# Editing an antibody Fv against ribosomal protein bS6

The target is small ribosomal subunit protein bS6 from Solidesulfovibrio magneticus.

Target sequence: MRKYEALLLLSPELATDNRQEIVENLKGVLERQGTTMLSVDEWGMKDLAYPVQKKTRGHYTRFEFAAPATAIAEFERIVRITDGVMKFITVKLADKYVPEGA

Starting Fv, numbered sequentially along each chain: VH: QVQLVQSGAEVKKPGASVKVSCKASGYTFTSLRIHWVRQAPGQGLEWMGYINPEDGDTKYAQNFQDRVTMTRDTSISTAYMELSRLRSDDTAVYYCARGFPAFPDYAIFKYWGQGTTVTVSS VL: DIVMSQSPSSLSASVGDRVTITCKSSQSVYSEEKKDNALAWYQQKPGKSPKLLIYWADFRASGVPDRFSGSGSGTDFTLTISSLQPEDFATYYCQQSLSGVTFGQGTKLEIK

Backbone model:
Amino acid sequence: MRKYEALLLLSPELATDNRQEIVENLKGVLERQGTTMLSVDEWGMKDLAYPVQKKTRGHYTRFEFAAPATAIAEFERIVRITDGVMKFITVKLADKYVPEGA
Amino acid sequence: QVQLVQSGAEVKKPGASVKVSCKASGYTFTSLRIHWVRQAPGQGLEWMGYINPEDGDTKYAQNFQDRVTMTRDTSISTAYMELSRLRSDDTAVYYCARGFPAFPDYAIFKYWGQGTTVTVSS
Amino acid sequence: DIVMSQSPSSLSASVGDRVTITCKSSQSVYSEEKKDNALAWYQQKPGKSPKLLIYWADFRASGVPDRFSGSGSGTDFTLTISSLQPEDFATYYCQQSLSGVTFGQGTKLEIK
């Protein structure tokens, strides 16, 4: 198990409820891959330093999770085909994740 | 919570038309397609088509192209399916179902209306 | 239109059994755009609306028990229930959405 962060930039044109359903779907993709979800952080709507898909704003959502390395390829595949995700990045935070306390 | 609530049961004679309503709540009505699927007694599911509530654009299954009209009223978040020139084999339960935000161009139906029974008899 | 054929048409099984239902399409339902199969599975109980179980052939929908799994690609697909429960007696439908929307004819699962 490795520790990862995924940062998602979602279209500002998404209705709030549609964005929430998309985020929940992507979280489910990770959970199906044997992932321990550590946090889901909504950073909110932000002005972009440059346009993405002709948009000057977007909604950032951050996942922090522990997963086997094989889960990342499947997650990224689904993210790429998911409508409303304008850009994303996945970053390895640690080579090993050991659950704390329990 | 997403809900699709359909109009009540209908009894019609052959040659008549029926218009079934589907009132949406719990999400942004204009943002996702509404599909219509019917099921004859003891039979399987048959897709009839969809409407995009934002602009009213429609796509109909070939079998229904000549007889179906799908419309919507965005002011009351309601989609409509009208089937004309009814025949006895149009007796079925008619469902509305909502598209899927992550894959809006694909028919993935997590939310369905309760169904509307339409009986066509002489 | 893409024709979806399910097998068997009906099936009797006992609680705890492993059950498999197959679905075959007349042509590939693989989306080159999405790099995945536009195939879903639904469960329907008498008098109720269908319930989504699986989409993209093998991705379990939220709230669906993990005893349900999907597999297959192209033209051949399988729904598996690994340990049948009393609440699983229903009719099951496969559905493609690559080209229009068509459902299989259904598989009725009954208690033995």
């Amino acid at each position: 198990m490795r520790k990862y962060e995924a940062l998602l930039l979602l279209s500002p044109e998404l209705a709030t409820d549609n964005r929430q359903e998309i985020v929940e779907n992507l979280k489910g993709v990770l959970e199906r891959q044997g992932t321990t979800m550590l946090s889901v952080d909504e950073w909110g709507m932000k002005d972009l330093a440059y346009p993405v898909q002709k948009k000057t704003r977007g909604h950032y959502t951050r996942f922090e999770f522990a997963a086997p390395a094989t889960a990342i390829a499947e997650f990224e595949r689904i993210v790429r085909i998911t409508d409303g995700v304008m850009k994303f990045i996945t970053v390895k935070l640690a080579d090993k994740y050991v659950p704390e306390g329990a | 919570q997403v809900q699709l609530v359909q109009s009540g049961a209908e009894v019609k004679k052959p040659g008549a038309s029926v218009k079934v309503s589907c009132k949406a709540s719990g999400y942004t009505f204009t943002s996702l397609r509404i599909h219509w699927v019917r099921q004859a007694p003891g039979q399987g599911l048959e897709w009839m088509g969809y409407i995009n509530p934002e602009d009213g654009d429609t796509k109909y299954a070939q079998n229904f192209q000549d007889r179906v009209t799908m419309t919507r009223d965005t002011s009351i978040s309601t989609a409509y399916m009208e089937l004309s020139r009814l025949r006895s084999d149009d007796t079925a339960v008619y469902y509305c179902a909502r598209g899927f935000p992550a894959f809006p161009d694909y028919a993935i139906f997590k939310y369905w209306g309760q169904g509307t029974t339409v009986t066509v008899s002489s | 239109d893409i024709v979806m054929s399910q097998s068997p048409s009906s099936l009797s099984a006992s609680v705890g059994d492993r059950v498999t239902i197959t679905c075959k399409s007349s042509q590939s339902v693989y989306s080159e755009e999405k790099k995945d199969n536009a195939l879903a599975w639904y469960q329907q109980k008498p008098g109720k609306s269908p319930k989504l179980l699986i989409y993209w052939a093998d991705f379990r929908a939220s709230g669906v028990p993990d005893r349900f799994s999907g597999s297959g690609s192209g033209t051949d697909f399988t729904l598996t229930i690994s340990s049948l429960q009393p609440e699983d007696f229903a009719t099951y439908y496969c559905q493609q959405s690559l080209s229009g929307v068509t459902f299989g004819q259904g598989t009725k699962l009954e208690i033995k």

All structures and binding changes here are computational predictions, not experimental observations.

## The CDR-H3 and CDR-L1 contacts

The first step changes heavy-chain proline 101 to alanine in CDR-H3. The proline rests against Asn18, Glu21 and Ile22 on a target helix. Predicted binding is essentially unchanged, and the starting Fv remains the working design. Alanine reaches the same residues, suggesting that a small side chain suffices without the proline ring.

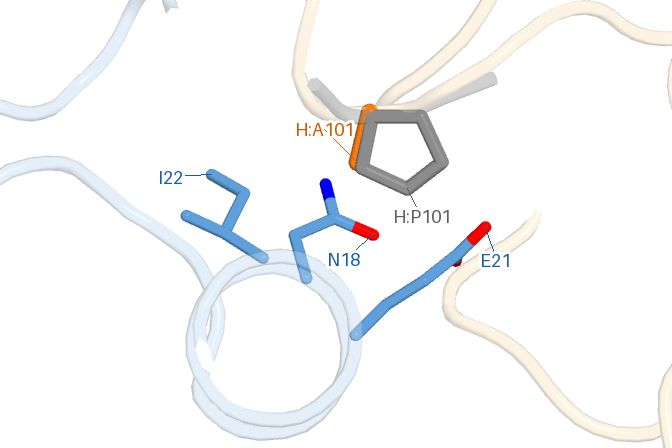
Heavy-chain proline 101 (gray) to alanine (orange), with target Asn18, Glu21 and Ile22 in blue. In every panel, a dashed line is a polar contact in that particular model; the text counts only contacts that most of the models share.

Next comes light-chain lysine 34 to isoleucine in CDR-L1. The lysine lies against target Ile81, hydrogen-bonds to its backbone and forms a salt bridge with target Asp83. Predicted affinity is far lower, so lysine stays. The variant cannot be placed reliably on the target, perhaps because isoleucine can supply neither polar interaction.

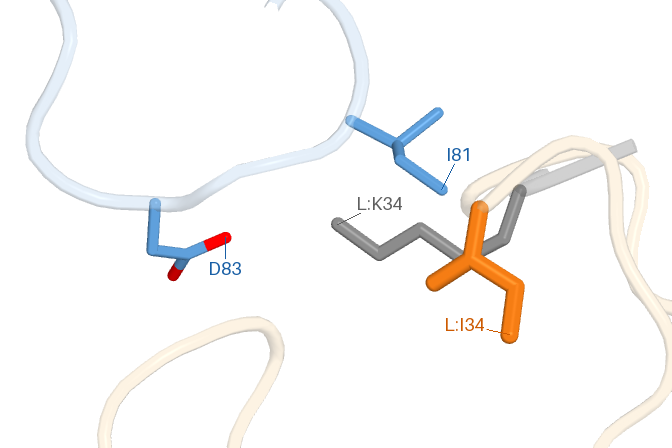
Light-chain lysine 34 to isoleucine, overlaid on the earlier pose beside target Ile81 and Asp83.

In the same loop, the following step changes light-chain aspartate 36 to glutamate. The aspartate forms a salt bridge with Arg77 on a target helix. The modelled interface improves, and this becomes the working design. Glutamate keeps the bridge and also lies against the arginine, probably because its extra methylene gives the same charge more reach.

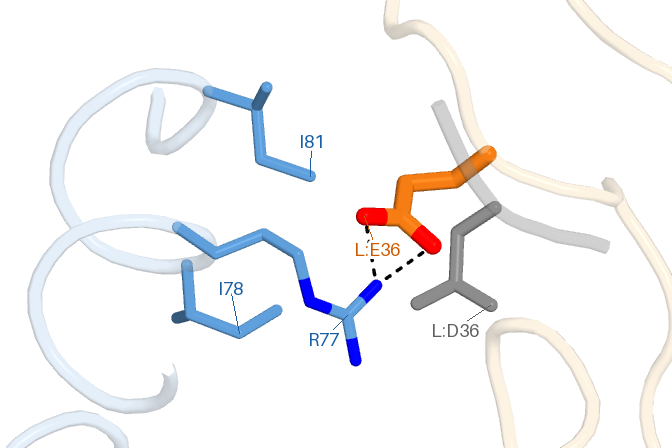
Light-chain aspartate 36 to glutamate, with target Arg77, Ile78 and Ile81.

Two heavy-chain edits come together: arginine 98 to histidine and proline 101 to threonine. The arginine pairs with target Glu21, while the proline touches target Asn18, Glu21 and Ile22. The modelled interaction gets much weaker, and neither edit is kept. No dependable arrangement emerges. Shorter, mostly neutral histidine may fail to hold the salt bridge, though threonine could also contribute.

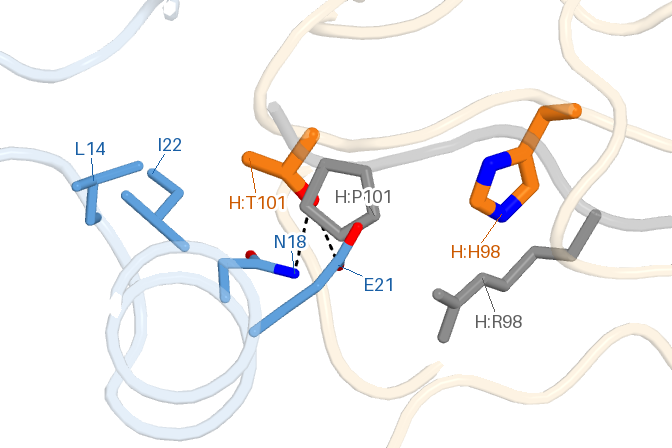
Heavy-chain arginine 98 to histidine and proline 101 to threonine, with target Leu14, Asn18, Glu21 and Ile22.

A single edit follows, heavy-chain arginine 98 to alanine, again at the partner of target Glu21. Predicted binding is sharply reduced, and arginine stays. The complex has no trustworthy geometry, but the result suggests that a long, positive side chain reaching this glutamate matters in its own right.

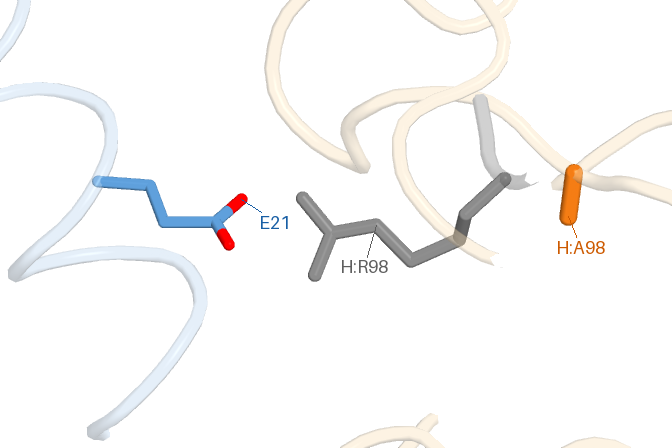
Heavy-chain arginine 98 to alanine, with target Glu21.

## CDR-L2 and the loops around the target helices

The next step pairs light-chain lysine 34 to valine with light-chain phenylalanine 59 to leucine. In the working design, the lysine touches target Ile81 and bonds to its backbone, but no longer bridges to Asp83. The CDR-L2 phenylalanine sits against target Glu74, Arg77 and Ile78. The modelled interface deteriorates badly, and both edits are dropped.

The Fv shifts, with the valine's backbone bonding to target Arg77 and the leucine meeting target Gly28 and Arg32. Although the heavy chain gains contacts elsewhere, its Thr28 loses hydrogen bonding to target Asp17. Losing the lysine is a plausible cause, but this step cannot separate the edits.

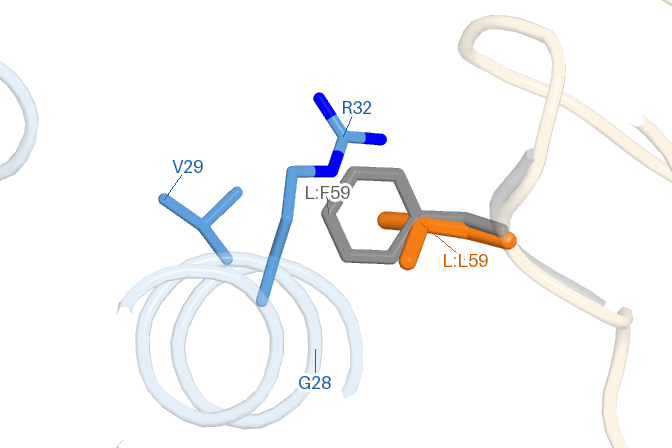
Light-chain phenylalanine 59 to leucine, with the binders superimposed beside target Gly28, Val29 and Arg32.

Back in CDR-H3, the edit is heavy-chain proline 101 to leucine, where the ring meets target Asn18, Glu21 and Ile22. Predicted affinity is much lower, so proline is retained. The variant's placement is uncertain. Since alanine is tolerated, leucine may be too large for the space against the helix.

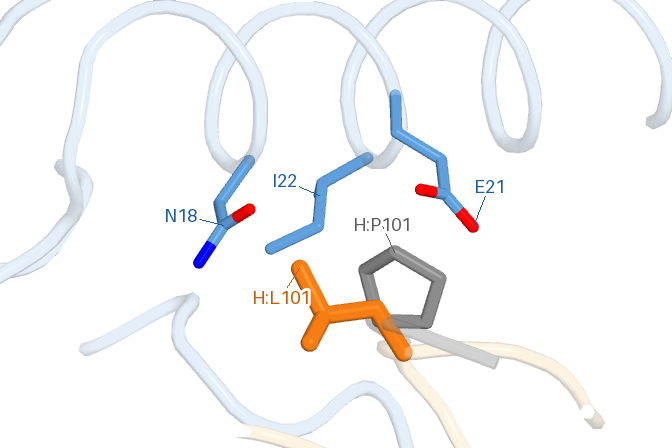
Heavy-chain proline 101 to leucine, with target Asn18, Glu21 and Ile22.

In CDR-H1, heavy-chain leucine 32 to serine replaces a residue that only grazes target Asn18. Predicted binding is greatly reduced, and leucine stays. No reliable complex results, and so slight a contact does not explain the loss. The leucine might instead support the shape of the neighbouring loops.

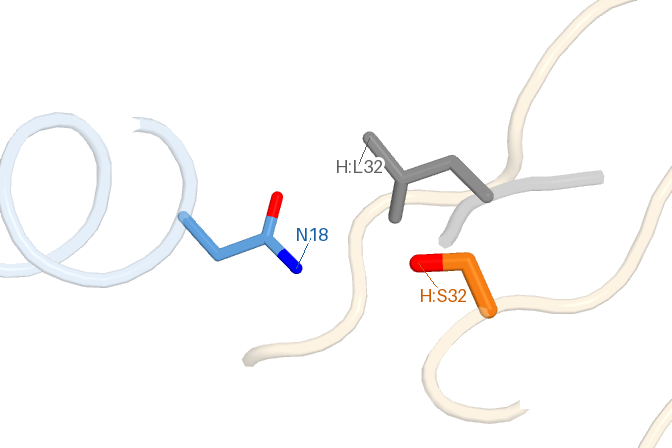
Heavy-chain leucine 32 to serine, with target Asn18.

Light-chain phenylalanine 59 to isoleucine comes next, replacing the ring beside target Glu74, Arg77 and Ile78. The modelled interaction gets stronger, and the edit is carried forward. Isoleucine keeps contact with target Arg77 and Ile78, while heavy-chain Lys110 gains a salt bridge to target Glu21. Light-chain Arg60 no longer presses against the like-charged target Arg32, and heavy-chain Phe100 eases away from target Asn25. The smaller side chain may let the Fv settle with better charge pairing.

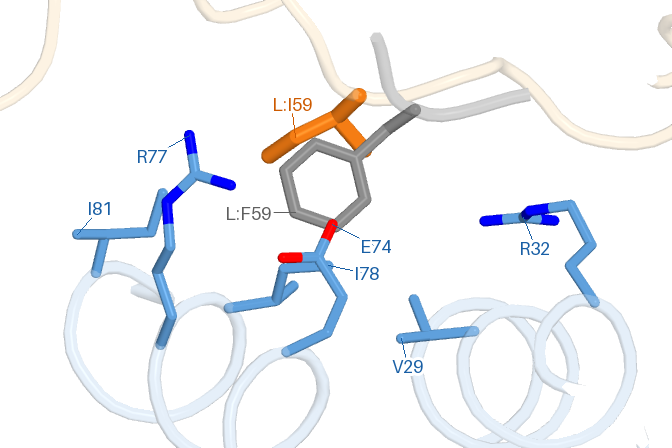
Light-chain phenylalanine 59 to isoleucine, with target residues including Arg32, Glu74, Arg77 and Ile78.

The following step combines heavy-chain phenylalanine 100 to methionine with light-chain isoleucine 59 to valine. The phenylalanine just brushes target Asn25, and the isoleucine contacts target Arg77 and Ile78. Predicted affinity is higher, and both edits enter the working design. Methionine makes only marginal contact with target Asn25, as valine does with target Glu74, Arg77 and Ile78. These contacts leave the gain unexplained, and neither edit can be credited alone.

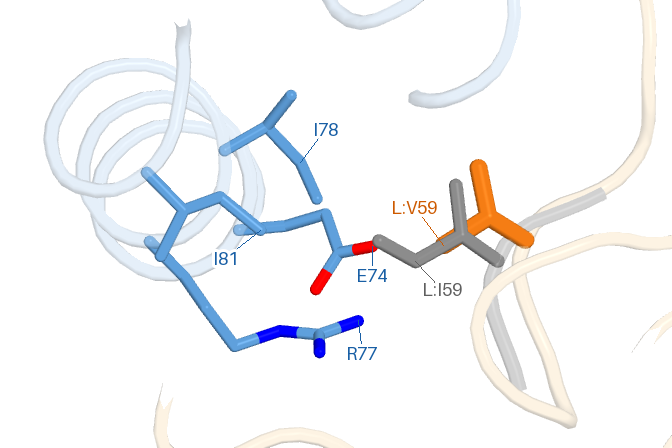
Light-chain isoleucine 59 to valine, with target Glu74, Arg77, Ile78 and Ile81.

## Around target Ile22, Ile81 and Asp83

Heavy-chain proline 101 to alanine now comes with light-chain leucine 98 to glycine. The proline still touches target Asn18, Glu21 and Ile22, whereas the CDR-L3 leucine has no lasting target contact. Predicted binding is about the same, and neither edit is adopted. Alanine trades contact with target Ile22 for a hydrogen bond from its backbone to target Glu21, changes that may offset each other. Glycine also makes no consistent contact.

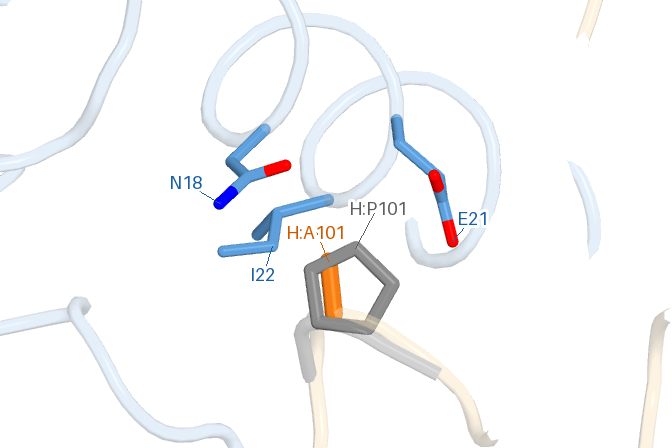
Heavy-chain proline 101 to alanine, beside target Asn18, Glu21 and Ile22.

One position along, the edit is heavy-chain alanine 102 to lysine. The alanine's backbone hydrogen-bonds to the backbone of Asp83 in a target loop. The modelled interface deteriorates severely, so alanine stays. The Fv adopts a different pose, in which lysine contacts and bonds to target Asp83 and also bonds to the backbone of target Val79, Arg80, Thr82 and Val85. The long side chain probably cannot fit the original arrangement, and its new bonds appear not to compensate.

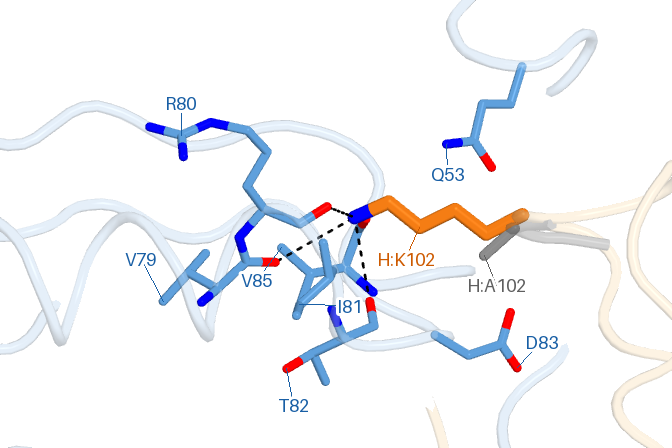
Heavy-chain alanine 102 to lysine, with the binders superimposed near target Val79, Arg80, Thr82, Asp83 and Val85.

Heavy-chain proline 101 to alanine is then made alone in the current working design, at the contact with target Asn18, Glu21 and Ile22. Predicted affinity holds roughly level, and proline remains. Alanine again touches target Asn18 and Glu21 and bonds to the latter through its backbone. Compactness seems to matter more here than proline's rigidity.

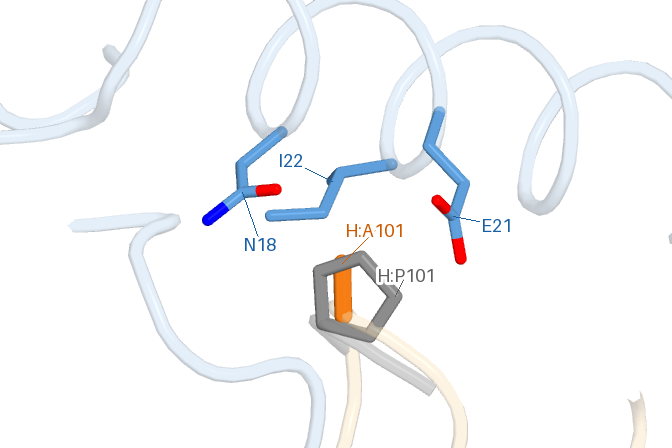
Target Asn18, Glu21 and Ile22 around the edit of heavy-chain proline 101 to alanine.

The next step is light-chain lysine 34 to methionine, at the residue that lies along target Ile81 and hydrogen-bonds to its backbone. The modelled interaction gets far weaker, and lysine is kept. Methionine preserves the nonpolar contact but loses the hydrogen bond. As the two are similar in shape, the charged amino group is probably what counts, which also fits the isoleucine and valine variants.

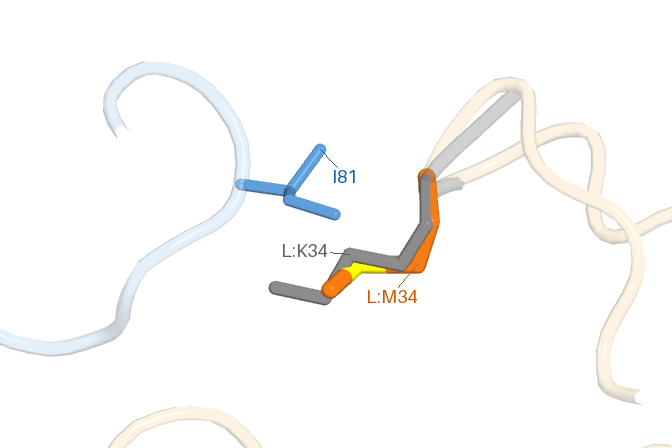
Light-chain lysine 34 to methionine, with target Ile81.

Heavy-chain proline 101 to phenylalanine puts an aromatic ring at the position touching target Asn18, Glu21 and Ile22. Predicted binding is heavily reduced, and the edit is set aside. The Fv sits differently, with phenylalanine against target Glu64 instead. As with leucine, the original site probably lacks room.

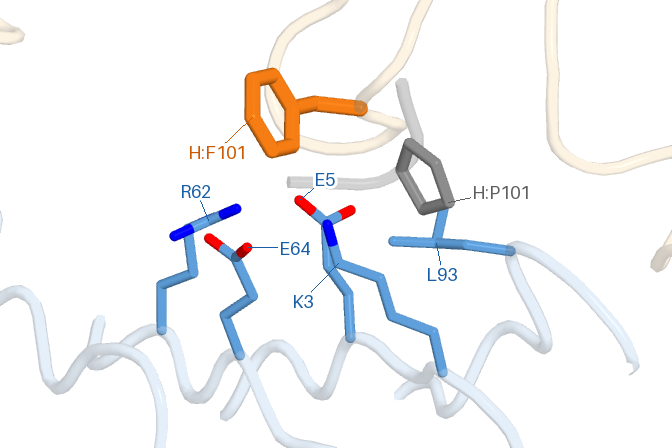
Heavy-chain proline 101 to phenylalanine, with the binders superimposed near target Lys3, Glu5, Arg62, Glu64 and Leu93.

Heavy-chain alanine 102 to valine revisits the backbone pairing with target Asp83. Predicted affinity is far lower, so alanine remains. The hydrogen bond survives, and valine adds contacts with target Ile22, Asn25 and Thr82, but heavy-chain Asp105 now lies near the similarly negative target Asp83. Crowding, consistent with the lysine result, and charge repulsion may outweigh the added contacts.

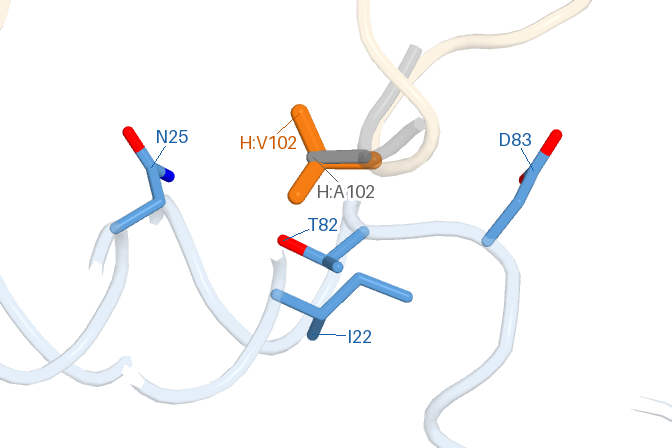
Heavy-chain alanine 102 to valine, with target Ile22, Asn25, Thr82 and Asp83.

## The flanks of CDR-H3

Heavy-chain methionine 100 to threonine replaces a side chain that only skims target Asn25. The modelled interaction is effectively unchanged, and the working design keeps methionine. Threonine makes a faint contact with target Glu21 instead, suggesting that neither side chain contributes much directly.

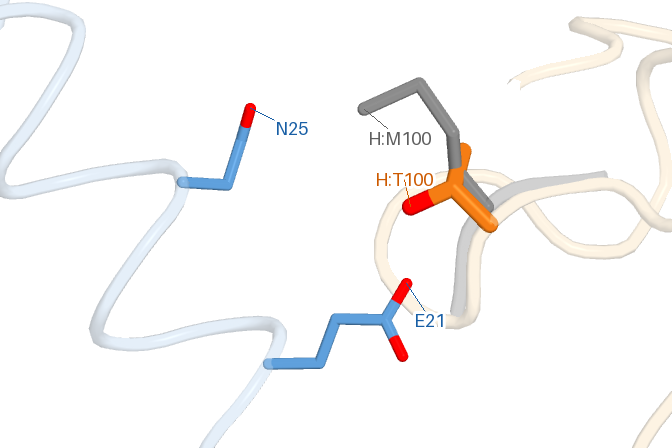
Heavy-chain methionine 100 to threonine, with target Glu21 and Asn25.

Further along the loop, heavy-chain isoleucine 108 to phenylalanine alters a residue with no persistent target contact. Predicted binding is improved, and the edit joins the working design. Phenylalanine makes no regular contact either, so direct interactions do not explain the gain. It might steady CDR-H3 or its fit against the light chain.

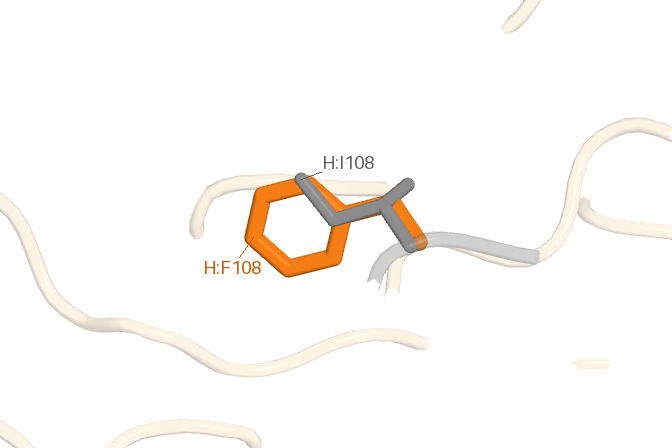
Heavy-chain isoleucine 108 to phenylalanine, with no target residue near enough to draw.

## The whole interface

This working design is the best of the series, with predicted binding far better than that of the starting Fv. It carries heavy-chain Met100 and Phe108 with light-chain Glu36 and Val59.

Final Fv: VH: QVQLVQSGAEVKKPGASVKVSCKASGYTFTSLRIHWVRQAPGQGLEWMGYINPEDGDTKYAQNFQDRVTMTRDTSISTAYMELSRLRSDDTAVYYCARGMPAFPDYAFFKYWGQGTTVTVSS VL: DIVMSQSPSSLSASVGDRVTITCKSSQSVYSEEKKENALAWYQQKPGKSPKLLIYWADVRASGVPDRFSGSGSGTDFTLTISSLQPEDFATYYCQQSLSGVTFGQGTKLEIK

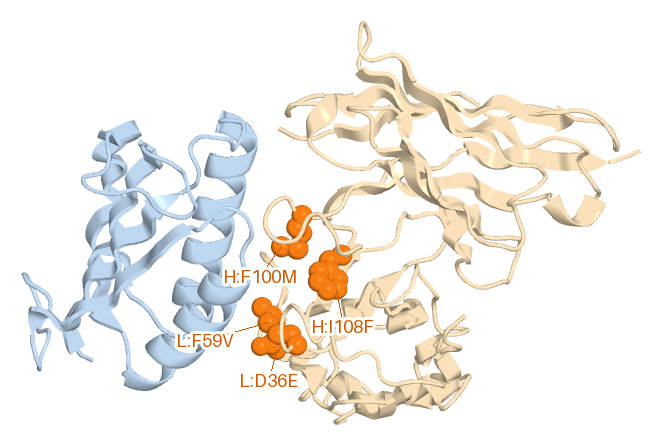
The final complex, with the target pale blue, the Fv pale orange and side chains that differ from the start as orange spheres.

Along the target helix bearing Asp17 to Asn25, the predictions favor polar partners around a compact centre. Heavy-chain Thr28 and Ser31 hydrogen-bond to target Asp17 and Asn18 respectively, light-chain Tyr55 bonds to target Asn25, and positive heavy-chain Arg98 and Lys110 pair with target Glu21. Heavy-chain position 101 suits proline or alanine, and position 102 suits a small alanine whose backbone meets that of target Asp83.

Around target Ile81, they favor light-chain Lys34 bonding to the backbone, with heavy-chain Phe103 and light-chain Trp56 supplying aromatic contact, although those two are never varied. Target Arg77 pairs with light-chain Glu36 and Asp58, and the longer acid is preferred at position 36. Light-chain position 59 does well with isoleucine or valine.

The predictions argue against bulk at heavy-chain positions 101 and 102, against removing the charge of heavy-chain Arg98 or light-chain Lys34, and possibly against bringing like charges near target Arg32 or Asp83. They also favor hydrophobic leucine and phenylalanine at heavy-chain positions 32 and 108, so a residue with little target contact should not be assumed free to change.